The target is an SRPBCC family protein.

Target sequence: MEFYRIVNLKSSEQDLQHELTLSNLEEFCTEIFNLNTPTETDVQIGGIWGEFTLRRNEIKGGIRFALVECPNALCWTITTGYPPNPDSIIIHLTINRKEKDEVFIEEINEFLDDIEVNLKKFLQQN

Starting binder sequence: QKKRSKEKLLQIFRRLSARLLARIFRAAYKAAKGGEESEEELQDLIQRLAQLREQFLRVFRQNFGQ

Predicted complex (target, then binder):
Amino acid sequence: MEFYRIVNLKSSEQDLQHELTLSNLEEFCTEIFNLNTPTETDVQIGGIWGEFTLRRNEIKGGIRFALVECPNALCWTITTGYPPNPDSIIIHLTINRKEKDEVFIEEINEFLDDIEVNLKKFLQQN
Amino acid sequence: QKKRSKEKLLQIFRRLSARLLARIFRAAYKAAKGGEESEEELQDLIQRLAQLREQFLRVFRQNFGQ
Repeated sequence: MEFYRIVNLKSSEQDLQHELTLSNLEEFCTEIFNLNTPTETDVQIGGIWGEFTLRRNEIKGGIRFALVECPNALCWTITTGYPPNPDSIIIHLTINRKEKDEVFIEEINEFLDDIEVNLKKFLQQN
Repeated sequence: QKKRSKEKLLQIFRRLSARLLARIFRAAYKAAKGGEESEEELQDLIQRLAQLREQFLRVFRQNFGQ
């Protein structure tokens, strides 16, 4: 199952990888928060879904975040757009689940709405 | 390395708590009407709120002292 948000803001792979760190997580996402001191690749996080190890990987176009212990294999990427929309940022969330719980889907959408708003604000300040 | 904002952390907790509470009230209303699945949902949501509170208290003690 997949979800998308498109942020109308120009950025680059390099800027996304430089700015979107685990140390800055709470600046661009207010749905989760750090429980310990992050490394470049890992941090313990809390939120409404419980505690997880959040893993950060640089990928082509930007960054991938994953909840390591999540039984639904929840992960999301934040990347530059590509033609015909190169001047955008794409937030793409995937989960390994076919059937939907109404509450869970609502929570996913709230999570993505939060990132969409706060990511734009965070990147515009830089 | 950098200082965390106390106000931002409180804001996150308030926002997430309020949404879980709203869902708890809705599930409790449905369960009162005899929904077995709503009772399981209610218990899950109560557990999730308790876990969120514990996470927040742990982080708050670690960062701002008490």

All structures and outcomes described here are computed rather than measured, and real binding may differ.

## Variant 1: Lys2Arg/Arg4Lys/Arg58Gln

In the starting design, the first baseline, Lys2 grazes target Asn24, Arg4 engages target Glu26 and Asn34, and Arg58 forms a salt bridge with target Glu51. Together the substitutions are expected to reduce affinity sharply. Arg2 only brushes target Ser23, Lys4 keeps the Glu26 bridge but releases Asn34, and neutral Gln58 loses its bridge. The lost polar contacts are plausible causes, though their effects cannot be separated.

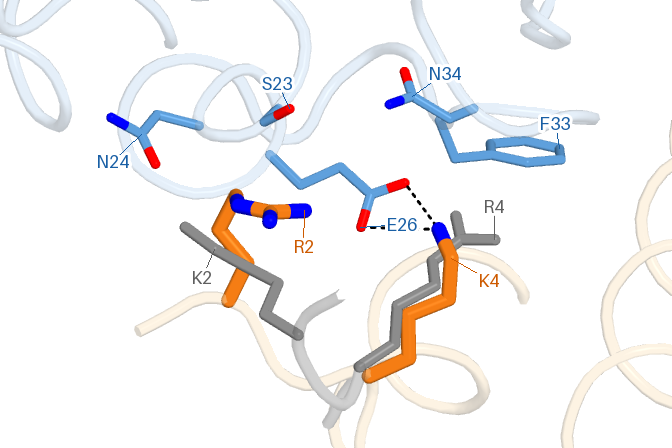
Arg4Lys and Lys2Arg near target Asn24, Glu26 and Asn34, with old side chains gray, new ones orange and target residues blue. Only one of the repeated predictions is pictured each time, with dashes for its possible hydrogen bonds; the text follows the consensus of the predictions, so the two can differ.

## Variant 2: Arg19Gln

Arg19, in the binder's first helix, bridges target Glu31 and Glu110. With glutamine, the modelled interface deteriorates. Gln19 makes only glancing contact with target Trp49, Gly50 and Glu51, and binder Arg15 loses its hydrogen bonds to target Thr30. This acidic site probably needs a positive charge.

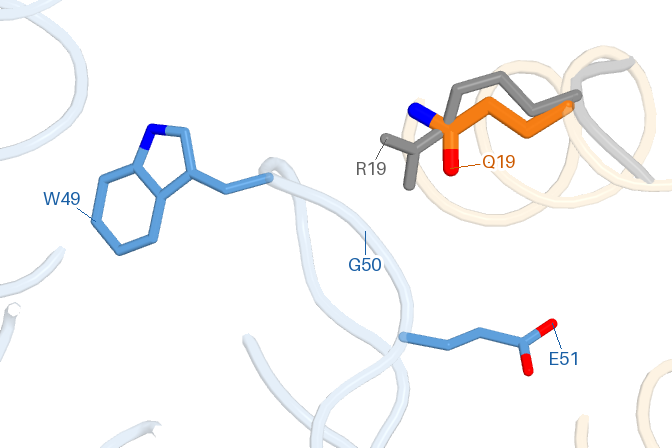
Arg19Gln near target Trp49, Gly50 and Glu51, with the old binder laid onto the new pose.

## Variant 3: Leu52Ile

Leu52, in the binder's second helix, rests against target Phe33 and Gly47. The isoleucine variant is less likely to bind, by the model. Ile52 retains Gly47 but loses Phe33, and binder Gln55 gives up its hydrogen bond to the Gly47 backbone. Branching closer to the main chain may fit this surface less well.

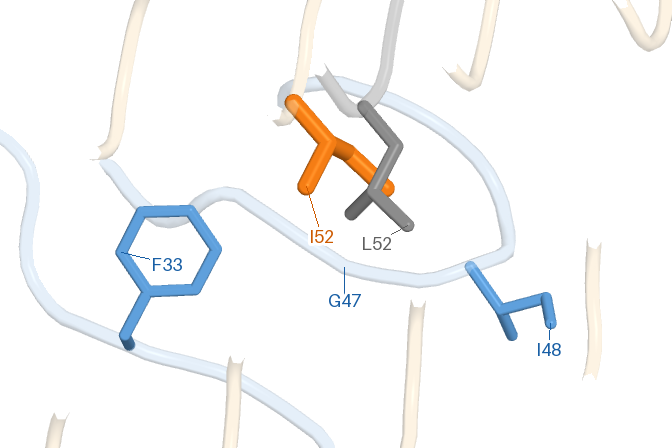
Leu52Ile beside target Phe33, Gly47 and Ile48.

## Variant 4: Arg4Ser/Phe56Leu/Val59Asp

Binder Arg4 holds target Glu26 and Asn34, Phe56 skims target Phe33, and Val59 lies against target Phe33 and Leu35. This variant is far less likely to bind, by the model, which finds no reliable placement for it. Removing a salt bridge and putting a carboxylate against hydrophobic residues could both contribute.

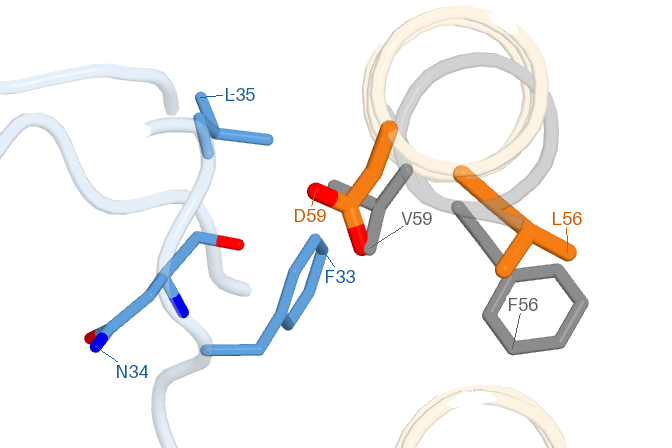
Val59Asp and Phe56Leu near target Phe33, Asn34 and Leu35.

## Variant 5: Lys2Arg/Gln51Asn/Leu57Ala

Lys2, in the binder's N-terminal loop, grazes target Asn24, while Gln51 and Leu57 in the second helix have no persistent partners. The combination is expected to enhance affinity and becomes the baseline. None of the new residues touches the target consistently, and binder Leu9 loosens its contact with target Phe33. The contacts do not explain the gain, and no single substitution can be credited.

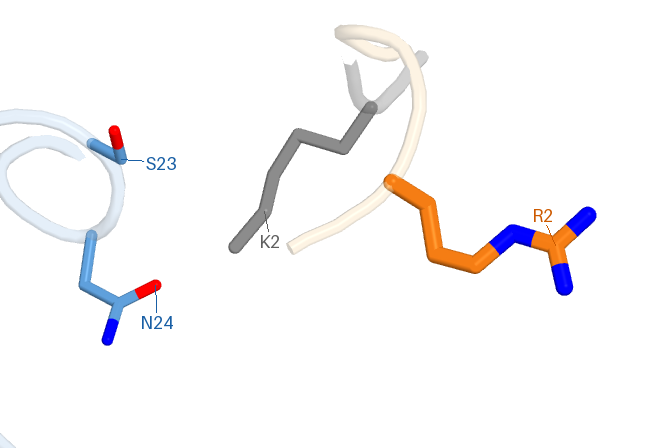
Lys2Arg near target Ser23 and Asn24.

## Variant 6: Leu9Ser

In the new baseline, Leu9 of the first helix only lightly touches target Glu26 and Phe33. The modelled interface deteriorates markedly with serine. Ser9 gains a hydrogen bond to Glu26, but binder Arg4 and Lys8 lose their polar links to that residue. Leucine may help position this end of the binder, since serine is also less favorable in a helix.

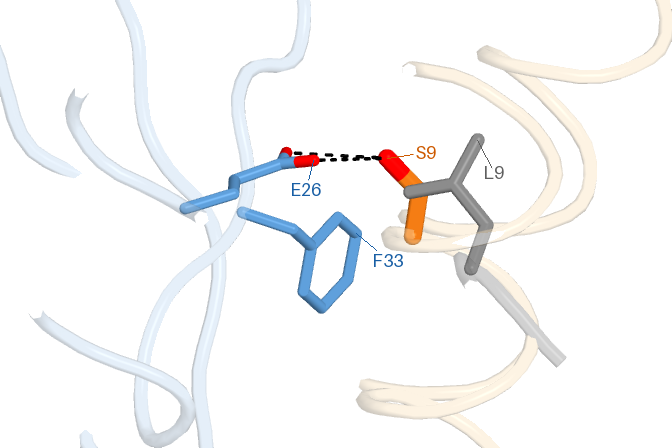
Leu9Ser beside target Glu26 and Phe33.

## Variant 7: Leu16Ile/Arg48Phe/Arg58Gln

Binder Leu16 sits against target Glu31 and Ile48, Arg48 bonds to the backbone of target Ile48 and bridges target Glu107, and Arg58 pairs with target Glu51. A large reduction in affinity is expected, and no dependable binding arrangement emerges. Neither phenylalanine nor glutamine can form a salt bridge, a likely cost, although the change at position 16 may also matter.

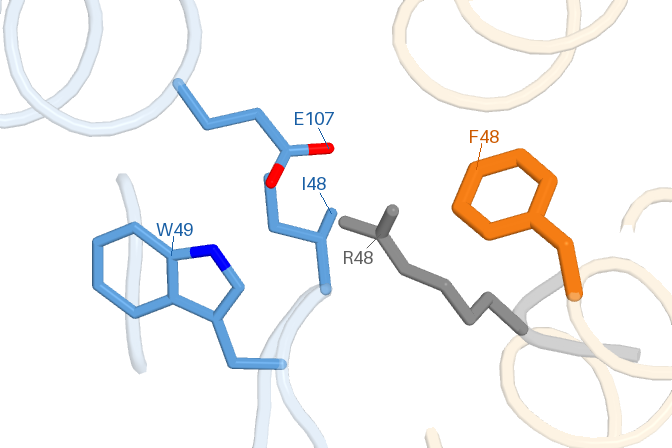
Arg48Phe near target Ile48, Trp49 and Glu107, with the variant laid onto the earlier design's pose.

## Variant 8: Arg4Phe/Leu16Phe/Val59Ala

The binder's Arg4 contacts target Glu26 and Asn34, its Leu16 target Glu31 and Ile48, and its Val59 target Phe33 and Leu35. The variant is much less likely to bind, by the model, and its position is uncertain. Lost charge at position 4, crowding at 16 and reduced hydrophobic coverage at 59 are all possible explanations.

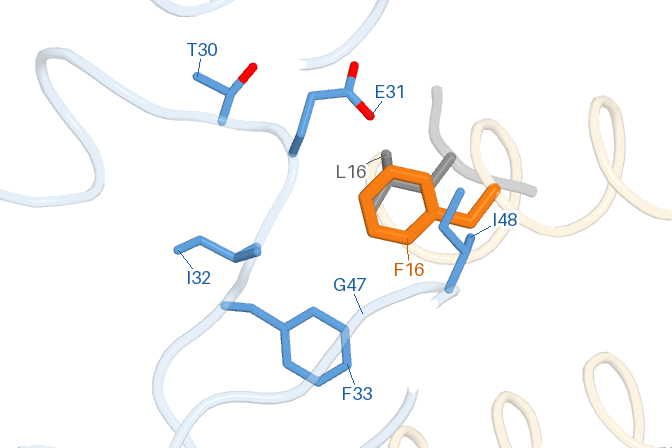
Leu16Phe near target Glu31, Phe33 and Ile48.

## Variant 9: Leu9Ile/Arg19Asn/Gln55Asp

Binder Leu9 brushes target Glu26 and Phe33, and Arg19 bridges target Glu31 and Glu110. Binder Gln55 lies against target Phe33 and Glu51 and hydrogen bonds to the Gly47 backbone. These substitutions are expected to reduce affinity greatly, leaving no well-defined complex. Asn19 lacks the charge for its acidic partners, and Asp55 may be repelled by target Glu51.

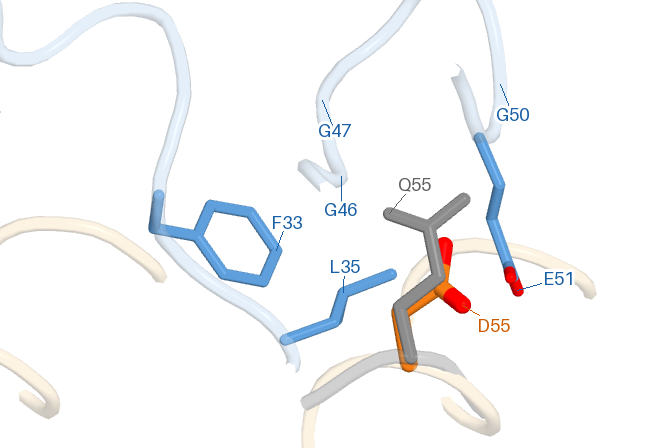
Gln55Asp near target Phe33, Gly47 and Glu51, with the variant laid onto the earlier design's pose.

## Variant 10: Ile12Val/Arg15Asn/Arg19Glu

Along the binder's first helix, Ile12 contacts target Thr30, Arg15 hydrogen bonds to Thr30 and bridges target Glu31 and Asp114, and Arg19 bridges target Glu31 and Glu110. The modelled interface deteriorates severely. The binder adopts a different pose, with Val12 against target Gly47 and Ile48, while Asn15 and Glu19 find no stable partners. Replacing positive charges with neutral and negative groups probably undermines attachment to this acidic patch.

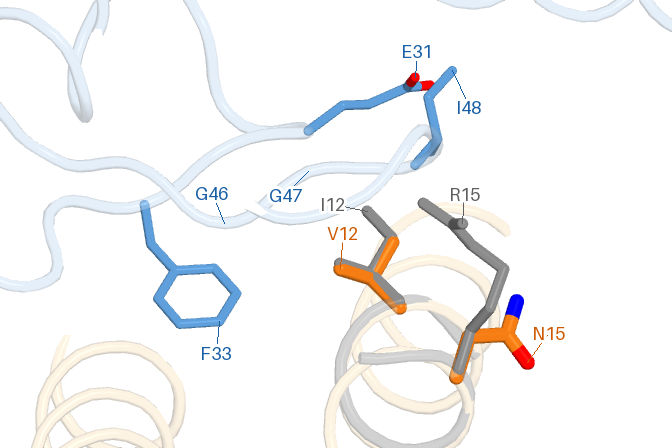
Ile12Val and Arg15Asn near target Glu31, Gly47 and Ile48, with the old binder laid onto the new pose.

## Variant 11: Gln1Met/Leu20Ile/Arg58Ala

The binder's Gln1 has no regular partner, Leu20 touches target Ile48, and Arg58 pairs with target Glu51. Affinity is expected to fall steeply. Met1 reaches target Thr37 and Pro38, and Ile20 retains Ile48, but Ala58 makes no lasting contact and binder Leu52 leaves target Gly47. The missing salt bridge is a reasonable suspect, although it is not isolated here.

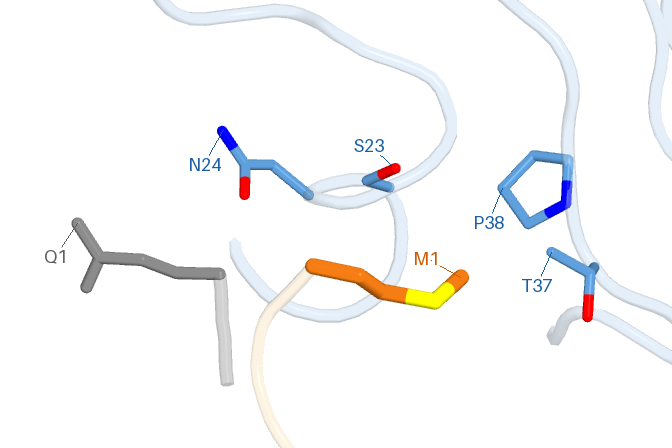
Gln1Met near target Ser23, Asn24, Thr37 and Pro38.

## Variant 12: Arg58Glu

This substitution alone reverses the charge of binder Arg58, the partner of target Glu51. By the model, binding becomes far less likely. Glu58 has no sustained contact, and the loss of the bridge is probably compounded by repulsion. Together with the glutamine and alanine variants, this suggests that position 58 needs a positive charge.

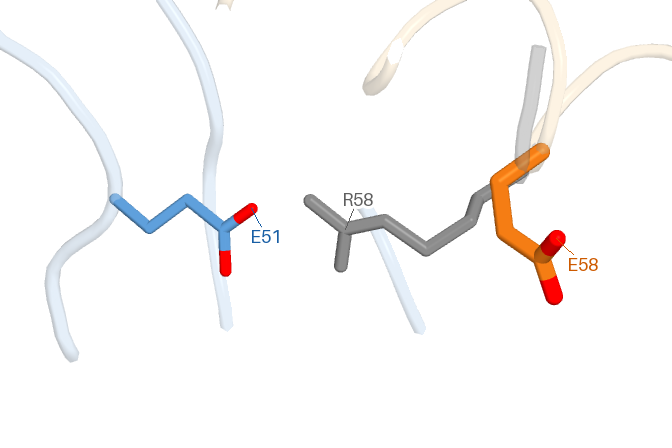
Arg58Glu near target Glu51.

## Variant 13: Arg19Lys

Binder Arg19 lies between target Glu31 and Glu110, bridging both. With lysine, the expected affinity is essentially unchanged, and the baseline is retained. Lys19 preserves both bridges, while binder Arg23 gains one with target Glu107. Set against Arg19Gln, this suggests that charge on a long side chain matters more here than the guanidinium group itself.

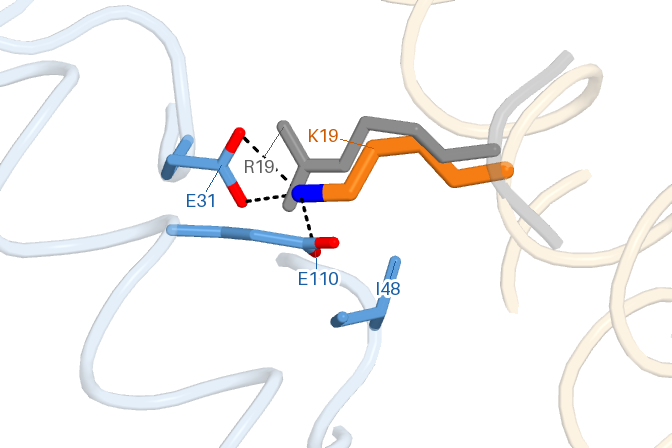
Arg19Lys near target Glu31, Ile48 and Glu110.

## Variant 14: Ile12Phe

Binder Ile12 rests on target Thr30. Phenylalanine in its place is expected to reduce affinity. Phe12 touches both Thr30 and target Phe33, while binder Lys8 loses a hydrogen bond to the backbone of target Glu26. The added contact brings no net benefit, perhaps because a rigid ring is difficult to accommodate.

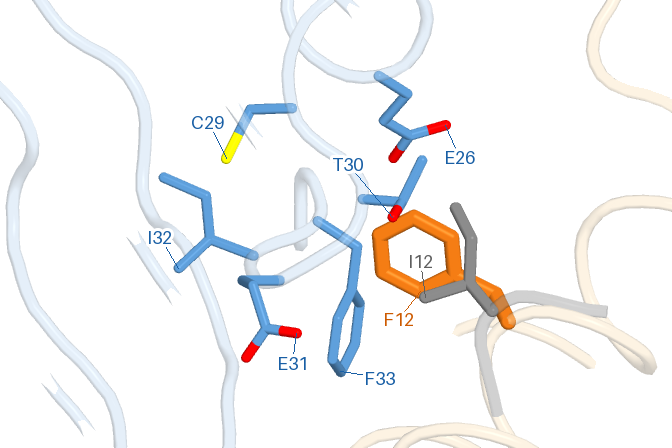
Ile12Phe beside target Glu26, Thr30 and Phe33.

## Variant 15: Leu16His

Leu16, in the binder's first helix, fits against target Glu31 and Ile48. The modelled interface deteriorates substantially with histidine. His16 keeps both contacts and adds a hydrogen bond to the Glu31 backbone, so lost contacts at this position cannot explain the result. Burying a polar ring beside Ile48 may cost more than the new bond returns.

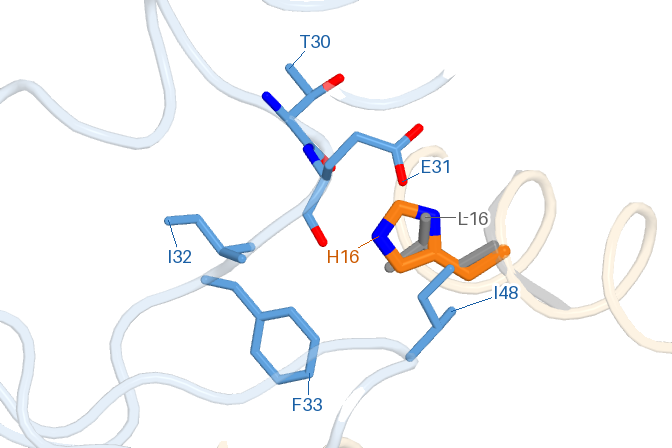
Leu16His beside target Glu31, Phe33 and Ile48.

## Variant 16: Lys8Asn/Leu20Tyr/Arg48Leu

Binder Lys8 bonds to the backbone of target Glu26 and bridges target Glu27, Leu20 contacts target Ile48, and Arg48 engages the Ile48 backbone and target Glu107. This variant is far less likely to bind, by the model, and cannot be placed with confidence. The lost positive charges and the bulk of Tyr20 are possible causes that remain unresolved.

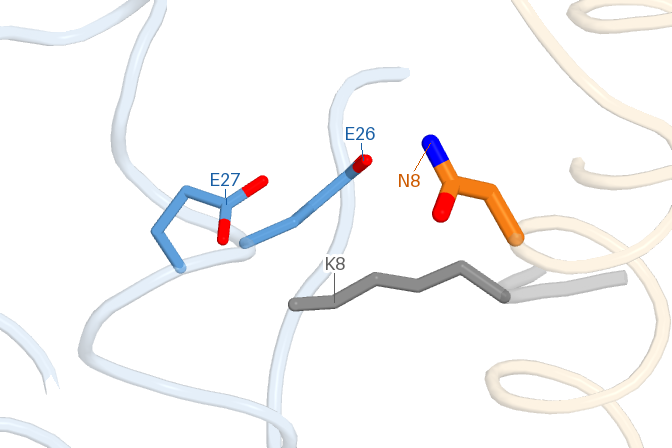
Lys8Asn near target Glu26 and Glu27, with the variant laid onto the earlier design's pose.

## Variant 17: Ile12Met

Ile12, whose target partner is Thr30, is here replaced by an unbranched side chain. The modelled interface improves, and this variant becomes the baseline. Met12 spans target Thr30 and Phe33, and binder Arg2 now hydrogen bonds to target Asn24, although some contacts lapse, including the bridge from binder Arg15 to target Asp114. Phe12 reached the same partners as Met12, so the advantage may lie in methionine's flexibility, which could allow a less strained fit.

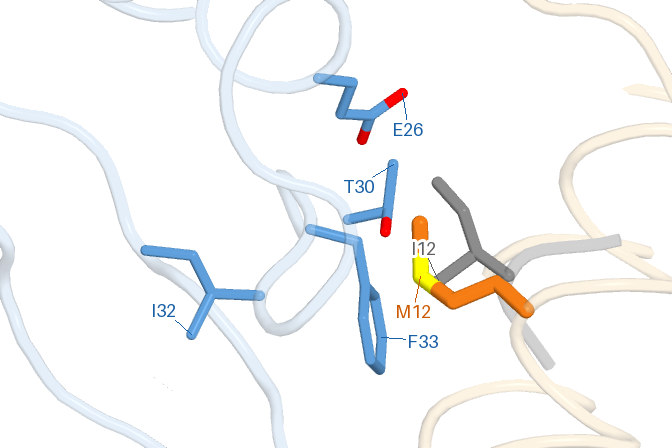
Ile12Met beside target Glu26, Thr30 and Phe33.

## Variant 18: Arg4Lys/Arg19Lys/Glu54Gln

Binder Arg4 bonds to target Glu26 and Asn34, Arg19 bridges target Glu31 and Glu110, and Glu54 sits near the like charge of target Glu51. The combination is expected to reduce affinity. Gln54 removes that charge pairing, but Lys4 has no consistent contact and Lys19 bridges only Glu110. Because Arg19Lys alone was tolerated on the previous baseline, position 4 is the stronger suspect, though this is not established.

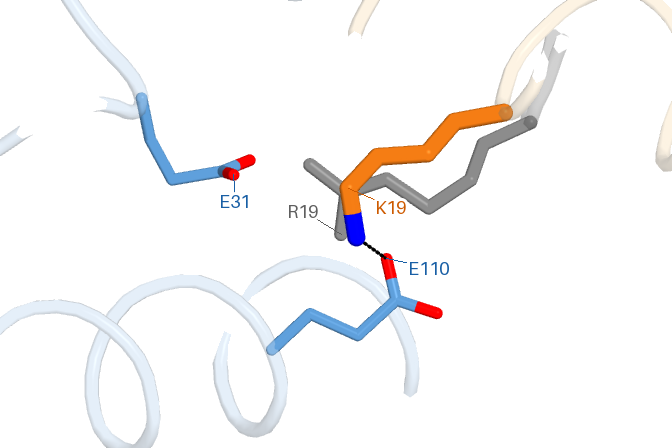
Arg19Lys near target Glu31 and Glu110.

## Variant 19: Met12Leu/Arg19His/Arg23Lys

In the binder's first helix, Met12 covers target Thr30 and Phe33, Arg19 bridges target Glu31 and Glu110, and Arg23 bridges target Glu106 and Glu110. By the model, the variant is much less likely to bind. The pose changes: Leu12 meets target Glu31, Phe33, Gly47 and Ile48, His19 just reaches target Gly50, and Lys23 is unpaired. Short, largely neutral histidine probably cannot maintain the bridges, though the other substitutions may contribute.

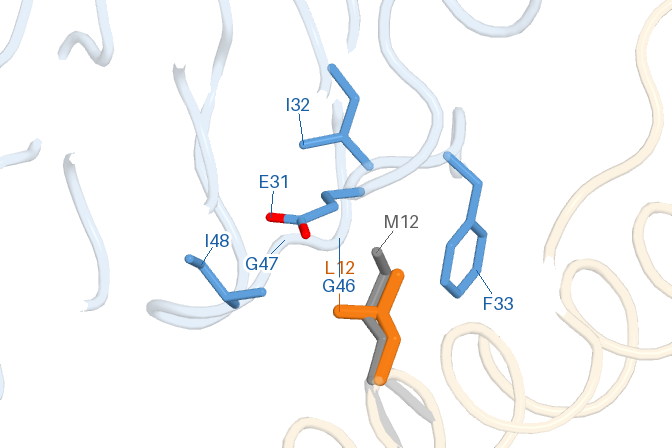
Met12Leu near target Glu31, Phe33, Gly47 and Ile48, with the old binder laid onto the new pose.

## The resulting design and what the predictions favor

The best design is variant 17, which carries Lys2Arg/Ile12Met/Gln51Asn/Leu57Ala. Its interface is modelled with confidence, and its expected affinity is far above that of the starting design.

Final binder sequence: QRKRSKEKLLQMFRRLSARLLARIFRAAYKAAKGGEESEEELQDLIQRLANLREQFARVFRQNFGQ

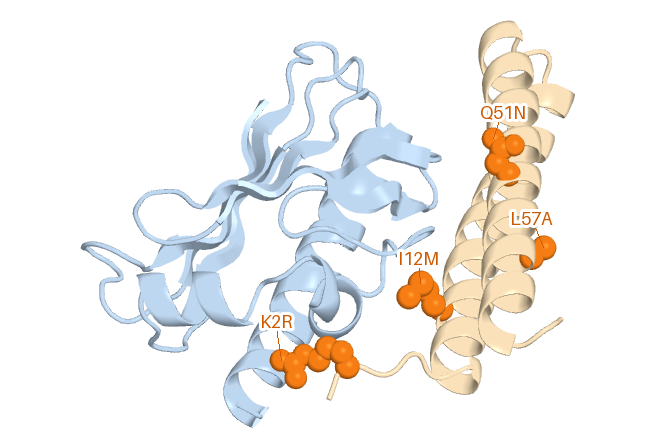
The final complex, with the target pale blue, the binder pale orange and side chains that differ from the start shown as orange spheres.

The predictions favor a binder that covers the hydrophobic patch around target Phe33 and Ile48 and meets the surrounding glutamates with long, positive side chains. Single substitutions support positive charge at binder position 19, facing target Glu31 and Glu110, where lysine can stand in for arginine, and at position 58, facing target Glu51. Binder Arg4, Arg15, Arg23, Arg26 and Arg48 also form salt bridges, but none was changed in isolation.

At the hydrophobic patch, the model prefers flexible methionine at binder position 12 and leucine at 16 and 52, with Leu20, Gln55, Phe56 and Val59 completing the contact. Binder Leu9 also appears worth keeping despite its light contact. The predictions argue against neutralizing or reversing the charges at 19 and 58, a rigid ring at 12, isoleucine at 52, and polar replacements at 9 or 16, even when these add a hydrogen bond.